# Designing a minibinder for the lysozyme inhibitor LprI N-terminal domain-containing protein from Photobacterium

Target: MKGFSCFGLLFLVAACTSQDNIGDVANQKAQYVNGECYHTGAMQSLTASFDQYMDERNSELKSLQPELSAENYEQLDYALKHFVNYWHQLEQERNQACELHATCQFVWLKSPDLQRDNDFCDGTDFEYSVSRAKLINFFNDIERLQLEKAVP

Starting binder: SIEEIREEVEDLVEEFLDLIKKIKSGTASDEEILKMQKKIFEKAMDAFAKALKEDGDDDDDDDDDDDDLDSLIALLAFLALLLLEIGRKLMKKQ

Predicted structure:
């Protein structure tokens, strides 16, 4: 079982015994990645607001069940679950790509002489850009349809 | 096809936005708005059913096409939910 032992912070099999320098760098890396990718106030607030909105929609659908055909109810129930799962999937993909991107930035900051190996980091920049665009575009589509802030 | 579904989604979004304009302008009665809402909702559910058929096709397991179709399905679901919210608010006025 290789789950969450001290090797869960392996940083490419660095031994747990070398903690003075490696532990400090690992902590700095974790703090940098968390700061770049997980602004717990902003992203958690957005996710919580979305989840609450969707919970309310699900309750409304259940209350409308006697007024809907069985087919329409089943399709809308699937649609609500699909919508929530898709949002969380986009959020998870963005978070994972952000972690790789931020890790690359941190390594570059600590070892500027490695800048020429930026082909890997250019790839992580692209993947983060794509994942972020998917999330933003999905959110913008929602805003276009919802309330006065949506642009017709 | 996915392109056909995309065109239907774009048309439905336009019809929805026209409904919103009528609601905000106050030029339409609640009865007229509810009739429009029901018509758009039925169209959205028909497009959703078509989209689910495309999603269930094994031979179209291309990652790029799956992302586009997933996005369209999600948008149709959101549109249907917004239409239900409008209909429910109109019925609560009664």
């Amino acid at each position: 079982m290789k789950g969450f032992s001290c090797f869960g912070l392996l940083f490419l099999v660095a031994a747990c015994t070398s903690q003075d320098n490696i532990g400090d760098v690992a902590n700095q890396k974790a703090q940098y990645v968390n700061g770049e990718c997980y602004h717990t106030g902003a992203m958690q607030s957005l996710t919580a607001s979305f989840d609450q909105y969707m919970d309310e929609r699900n309750s409304e659908l259940k209350s409308l069940q006697p007024e809907l055909s069985a087919e329409n109810y089943e399709q809308l129930d699937y649609a609500l679950k699909h919508f929530v799962n898709y949002w969380h999937q986009l959020e998870q993909e963005r978070n994972q790509a952000c972690e790789l991107h931020a890790t690359c930035q941190f390594v570059w900051l600590k070892s500027p002489d490695l800048q020429r190996d930026n082909d890997f980091c250019d790839g992580t920049d692209f993947e983060y850009s794509v994942s972020r665009a998917k999330l933003i575009n999905f959110f913008n589509d929602i805003e276009r349809l919802q309330l006065e802030k949506a642009v017709p | 096809s996915i392109e056909e579904i995309r065109e239907e989604v774009e048309d439905l979004v336009e019809e929805f936005l026209d409904l919103i304009k009528k609601i905000k302008s106050g030029t339409a009665s609640d009865e007229e708005i509810l009739k429009m809402q029901k018509k758009i909702f039925e169209k959205a559910m028909d497009a959703f059913a078509k989209a689910l058929k495309e999603d269930g096709d094994d031979d179209d397991d291309d990652d790029d096409d799956d992302d586009d179709l997933d996005s369209l399905i999600a948008l149709l679901a959101f549109l249907a939910l917004l239409l239900l919210e409008i209909g429910r608010k109109l019925m609560k006025k009664q």

Nothing here is measured: the structures and the effects on binding are all a model's predictions.

## 1. Binder positions 24 and 74

What affinity change is expected from K to Y at position 24 and A to L at position 74?

Result: A predicted decrease, so the starting binder remains the incumbent, the best design so far. Its K24 (helix 1) touches target E148, and its A74 (helix 3) nestles against target F83, Y86 and F138. Leucine may crowd that aromatic patch, but the mutant cannot be placed reliably, and either substitution could be responsible.

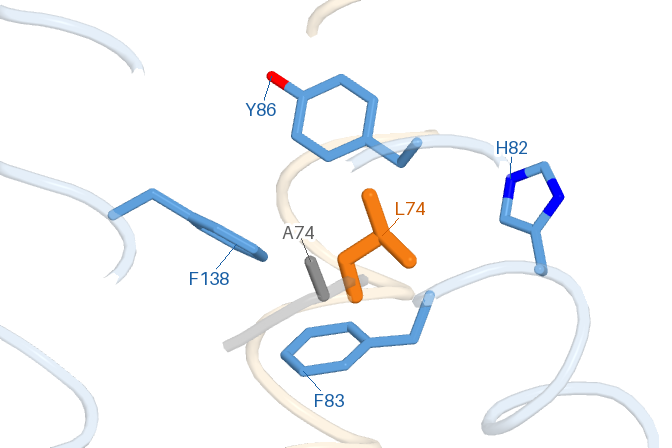
A to L at position 74 by target H82, F83, Y86 and F138, with the old side chain gray, the new orange and target residues blue. The close-ups each come from a single predicted structure, whose polar contacts are dashed; the text follows the consensus of the predictions, so the two can differ.

## 2. Binder position 78

Does F to I at position 78 strengthen or weaken the modelled complex?

Result: It does neither, and the incumbent stays. F78, in helix 3, reaches target Y53, F83, I142, L145 and Q146. Isoleucine keeps only Y53 and F83, and binder L79 loses target L145. The contacts do not explain why this costs so little.

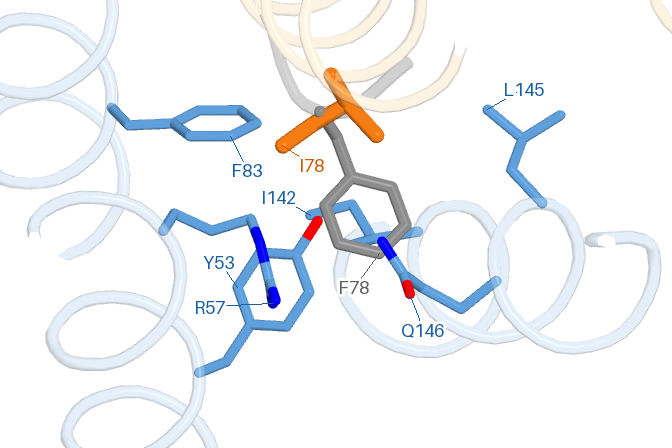
F to I at position 78 among target Y53, F83, I142 and L145.

## 3. Binder positions 81 and 84

Is predicted binding weaker or stronger with L to I at position 81 and L to M at position 84?

Result: Weaker, and the pair is dropped. In helix 3, L81 lies against target M54, R57 and L80, and L84 against target L64 and L76. Both substitutions stay hydrophobic, so shape may matter, but the mutant's position is too uncertain to locate the problem.

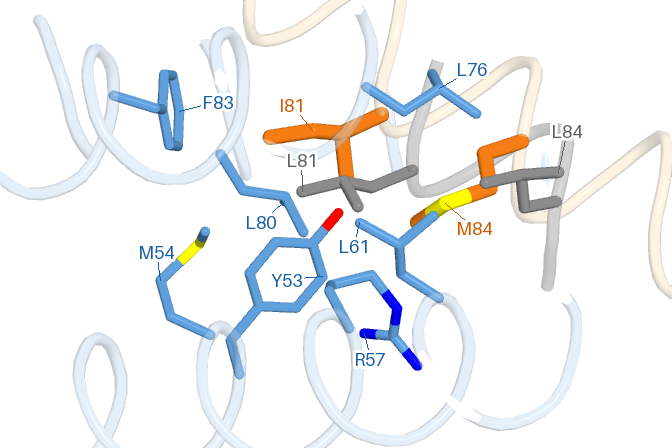
L to I at position 81 and L to M at position 84 near target M54, R57, L76 and L80.

## 4. Binder positions 48 and 49

How is affinity expected to change with F to S at position 48 and A to S at position 49?

Result: It falls in the prediction, and the incumbent holds. F48, in helix 2, covers target Q75, Y78 and A79, while A49 only grazes Q75. Trading a broad ring for small, polar serine plausibly removes useful packing, though no dependable arrangement emerges and neither substitution is tested alone.

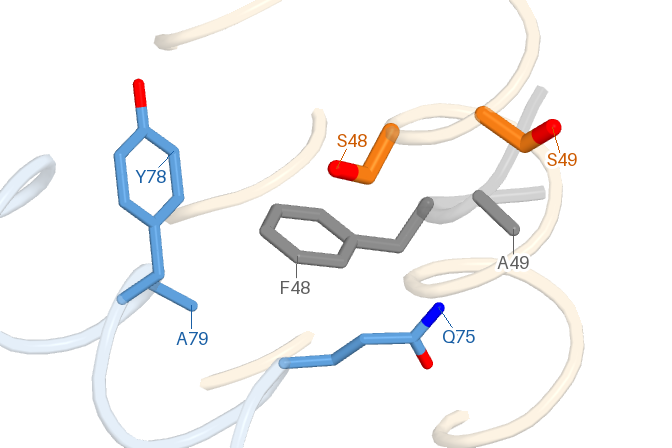
Serines at positions 48 and 49, overlaid on the earlier design's pose, by target Q75, Y78 and A79.

## 5. Binder positions 73 and 88

Do I to M at position 73 and R to I at position 88 strengthen or weaken the predicted complex?

Result: They strengthen it, and this mutant becomes the incumbent. Both sit in helix 3, where M73 touches target H82 just as isoleucine did. R88 lay against target E60 and hydrogen-bonded to S63; I88 instead meets target L64, a suitably nonpolar partner. Binder K24 also gains a hydrogen bond to the backbone of target E148. The credit belongs to the pair.

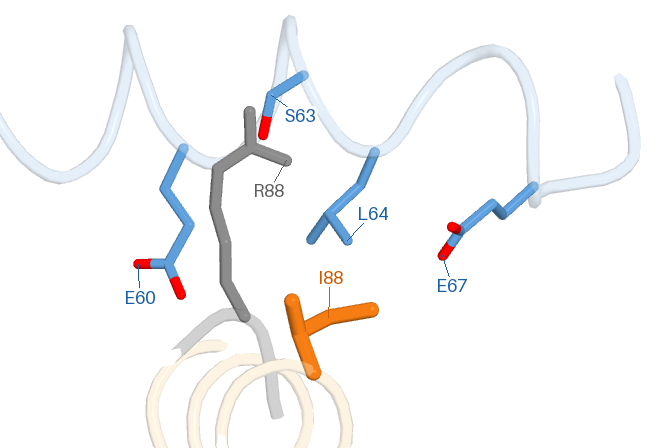
R to I at position 88 near target E60, S63 and L64.

## 6. Binder positions 74 and 78

With A to G at position 74 and F to I at position 78, is modelled binding weaker or stronger?

Result: Weaker, so neither is kept. A74 and F78 share target F83 within a largely hydrophobic patch, and the mutant has no trustworthy placement. Since isoleucine alone was neutral earlier, suspicion falls on glycine, which removes a methyl group and tends to loosen helices, or on shrinking both residues together.

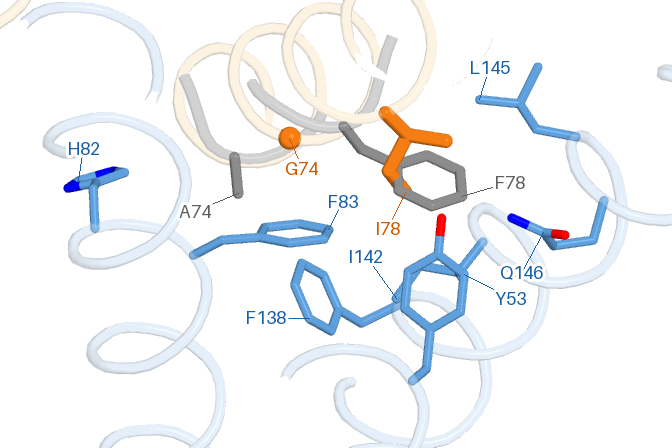
F to I at position 78 and A to G at position 74 by target Y53, F83 and F138.

## 7. Binder positions 70 and 85

What is the expected effect on affinity of D to W at position 70 and E to Q at position 85?

Result: A large predicted decrease, and the incumbent stands. In helix 3, D70 rests against target H82 and Y86, with a backbone hydrogen bond to H82. E85 forms salt bridges with target R57 and K149 but lies near the like-charged E60. Tryptophan adds bulk and glutamine removes charge; with the mutant's placement unresolved, the cause remains open.

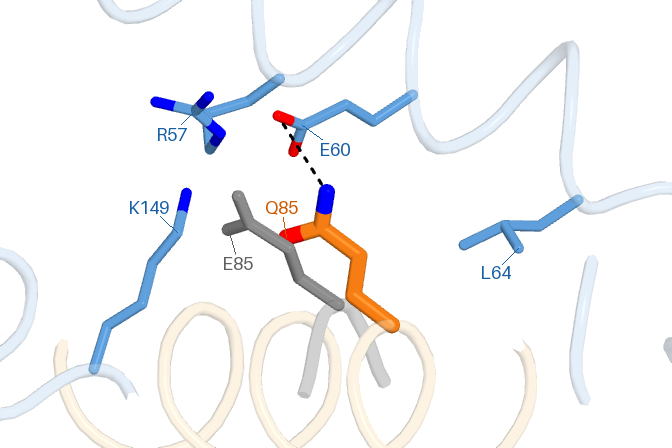
E to Q at position 85 near target R57, E60 and K149.

## 8. Binder position 52

Is the complex predicted to be strengthened or weakened by L to R at position 52?

Result: Strengthened, giving a new incumbent. L52, in helix 2, touches only target Y78. Arginine preserves that contact and adds a salt bridge to target E74 and a hydrogen bond to Q75, while binder F48 gains packing against Q75. A long side chain with a positive tip seems to suit both the ring and its polar neighbours.

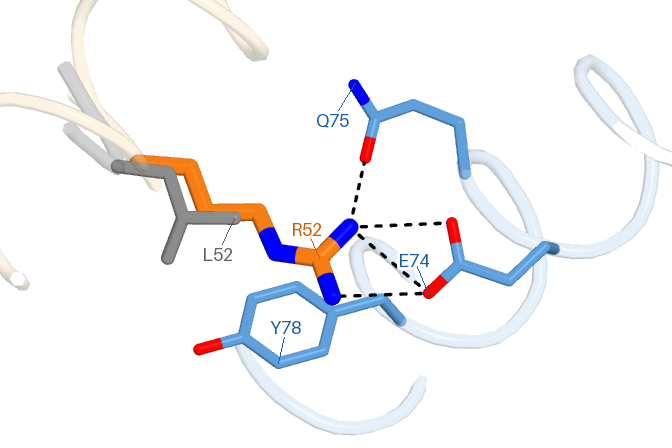
L to R at position 52 with target E74, Q75 and Y78.

## 9. Binder positions 20 and 85

Weaker or stronger in the model: the binder with I to K at position 20 and E to L at position 85?

Result: Stronger, and both are carried forward. Previously, I20 (helix 1) touched target K149 and E85 formed a salt bridge with it. Now K20 hydrogen-bonds to the backbone of target Q146, and L85 lies along target R57, which binder L81 also contacts. Lysine can donate to backbone oxygens, and leucine can cover arginine's nonpolar stem, so either may help. The salt bridge appears dispensable here.

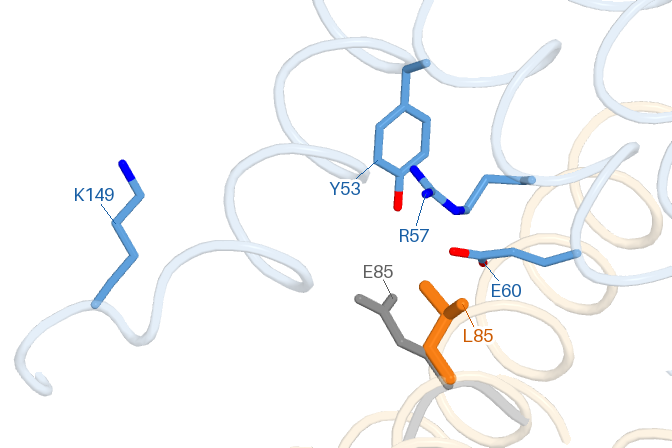
E to L at position 85 near target R57, E60 and K149.

## 10. Binder positions 74 and 77

What should happen to predicted affinity with A to D at position 74 and A to S at position 77?

Result: A large decrease, and both are discarded. These helix 3 alanines touch target Y86 and A79, respectively. Burying polar groups, especially a charge, against such surfaces is probably costly, although the model finds no convincing way to seat the mutant.

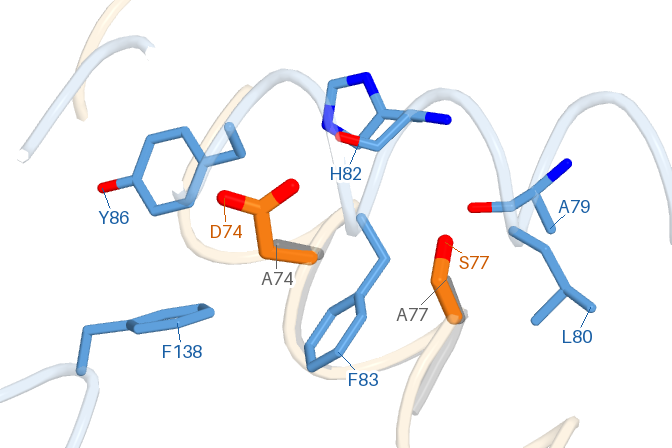
A to D at position 74 and A to S at position 77, overlaid on the earlier design's pose, near target A79, F83 and Y86.

## 11. Binder position 81

Does L to I at position 81, on its own, strengthen or weaken the computed complex?

Result: It strengthens it, and the mutant takes over as incumbent. Isoleucine retains leucine's contacts with target M54, R57 and L80 and adds Y53 and F83, suggesting that its branching fits better. Binder F78 also reaches target I22, and binder K89 forms a salt bridge with target D20. Mutant 3 may therefore have suffered from its methionine, though the surrounding sequence has changed since.

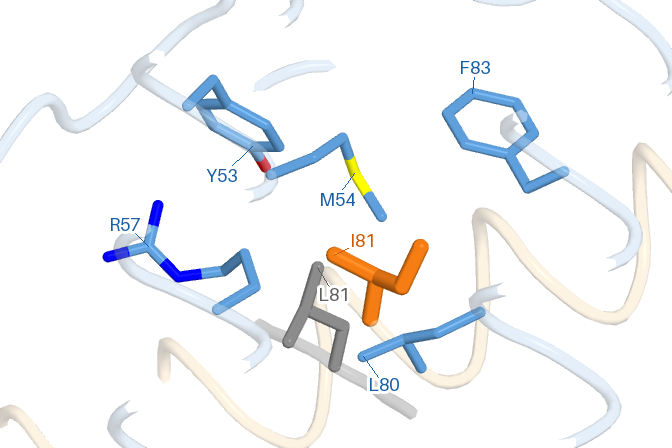
L to I at position 81 among target Y53, M54, R57, L80 and F83.

## 12. Binder positions 49 and 74

Is binding predicted to be weaker or stronger with A to G at position 49 and A to F at position 74?

Result: Much weaker, leaving the incumbent in place. Position 49 skims target Q75 either way. A74 touches only target Y86, whereas phenylalanine adds F83, F138, D141 and I142. However, binder D70, F78 and I81 lose packing against target H82, I22 and M54, respectively. The ring may displace its neighbours, or glycine may destabilize helix 2.

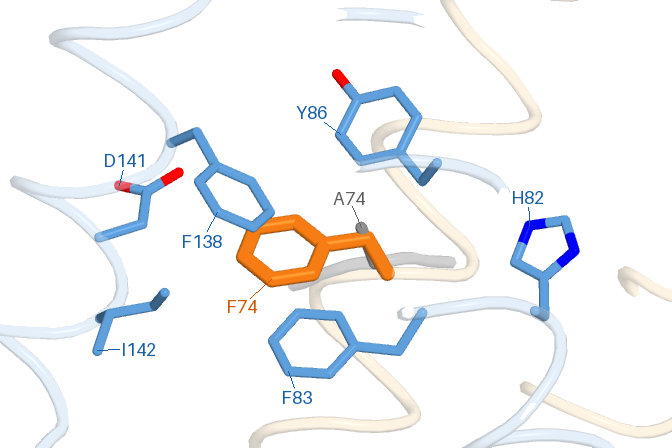
A to F at position 74 among target F83, Y86, F138, D141 and I142.

## 13. Binder positions 16 and 82

What affinity change is expected from F to N at position 16 and L to D at position 82?

Result: A steep predicted decrease, so the pair is dropped. F16 (helix 1) and L82 (helix 3) both press on target L145, and neither polar replacement keeps a lasting target contact. Binder K20 also loses its hydrogen bonds to the backbone of target R144 and Q146. L145 appears to need hydrophobic cover.

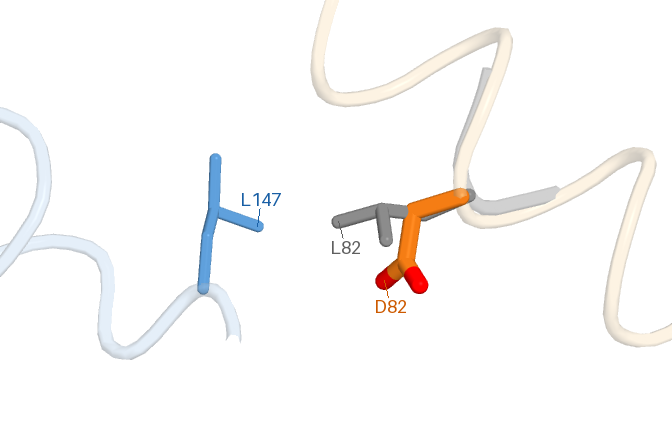
L to D at position 82 near target L147, with the old binder overlaid on the new pose.

## 14. Binder position 52

Does R to I at position 52 strengthen or weaken the modelled complex?

Result: It weakens it greatly, and arginine stays. Isoleucine still touches target Y78 but cannot form the salt bridge to E74 or the hydrogen bond to Q75, which likely explains much of the loss. The distant salt bridge between binder K89 and target D20 also disappears.

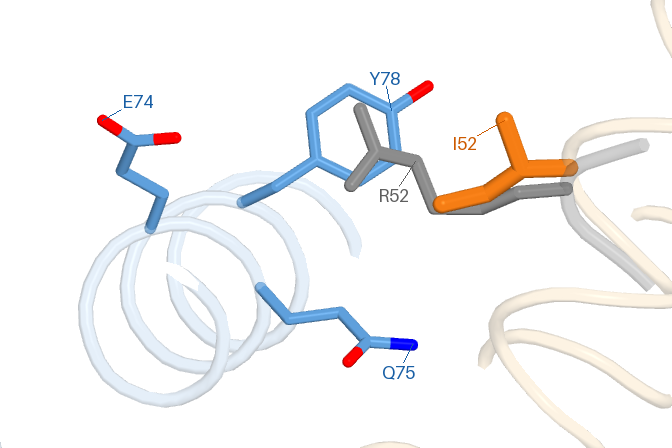
R to I at position 52 with target E74, Q75 and Y78.

## 15. Binder position 52

Weaker or stronger, as predicted: the binder with R to M at position 52?

Result: Far weaker, and the incumbent is unchanged. Methionine is long and flexible like arginine, yet it keeps only the contact with target Y78. Leucine, isoleucine and methionine all trail arginine, which points to the charged, hydrogen-bonding tip as the useful feature.

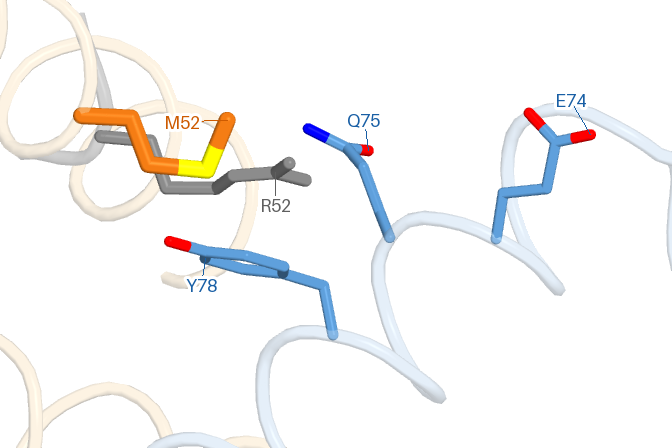
R to M at position 52 with target E74, Q75 and Y78.

## 16. Binder positions 20 and 45

How is affinity expected to change with K to E at position 20 and M to K at position 45?

Result: It drops sharply in the prediction, and neither is kept. Glutamate touches target Q146 but cannot donate lysine's hydrogen bonds to the backbone of R144 and Q146. In helix 2, K45 keeps a backbone hydrogen bond to target Q75 and gains a hydrogen bond to N72, but gives up methionine's packing against Q75 and L76. Either loss could matter.

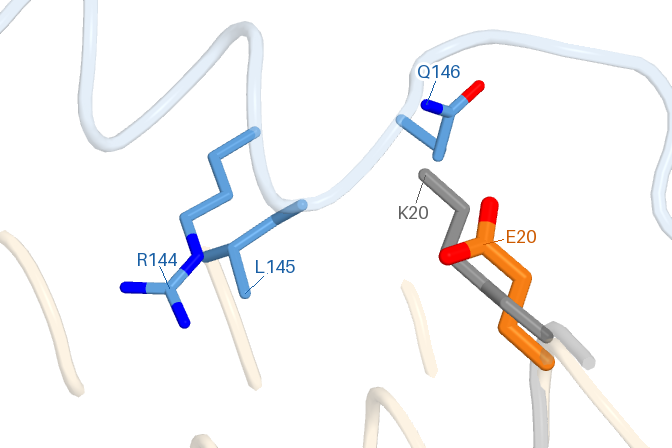
K to E at position 20 beside target R144, L145 and Q146.

## 17. Binder positions 17 and 70

Do L to F at position 17 and D to P at position 70 strengthen or weaken the predicted complex?

Result: They weaken it, and the incumbent remains. L17, in helix 1, touches target L145; phenylalanine adds R144 and A150, while one hydrogen bond from binder K20 shifts from target R144 to L147. P70 keeps the contact with target Y86 and the backbone hydrogen bond to H82, but no longer packs against H82. Proline may strain helix 3, though the two effects cannot be separated.

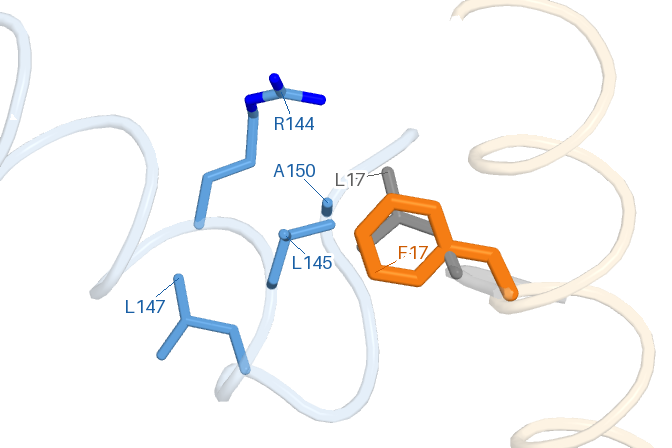
L to F at position 17 near target R144, L145, L147 and A150.

## What this target wants from a binder

The best design is mutant 11, which carries K20, R52, M73, I81, L85 and I88. It is predicted to bind far better than the starting binder, with a confidently modelled interface.

Final binder: SIEEIREEVEDLVEEFLDLKKKIKSGTASDEEILKMQKKIFEKAMDAFAKARKEDGDDDDDDDDDDDDLDSLMALLAFLAILLLLIGIKLMKKQ

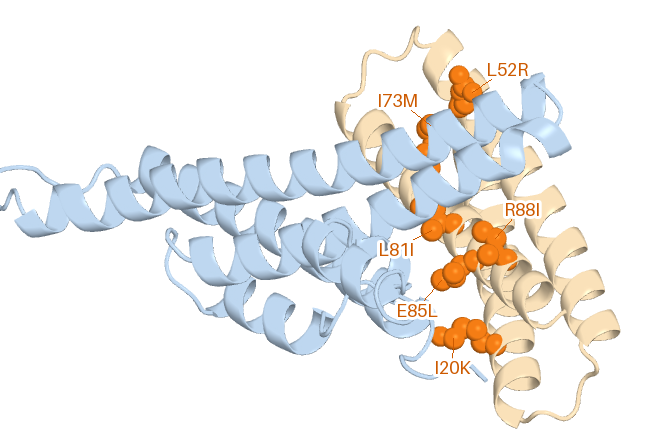
The final complex, with the target pale blue, the binder pale orange and side chains that differ from the start as orange spheres.

The predictions favor a hydrophobic centre with well-fitted shapes. Binder I81 fills the site around target Y53, M54, L80 and F83, while binder F16, L17, F78, L79 and L82 surround target L145. Position 78 tolerated isoleucine in the starting binder. Binder M45 and F48 cover the stretch from target Q75 to A79, and binder L84, L85 and I88 offer nonpolar surfaces to target R57 and L64.

Around that centre, they favor positive side chains with specific partners. The clearest case is binder R52, facing target E74 and Q75. Binder K20, which reaches the backbone of target R144 and Q146, is supported only by paired substitutions.

The predictions argue against purely nonpolar residues at binder position 52 and against polar replacements for its hydrophobic contacts. They also favor keeping binder A74 and D70, since every mutant altering either fares worse, though always alongside a second substitution. Extra contacts from a bulky ring are no guarantee of stronger predicted binding.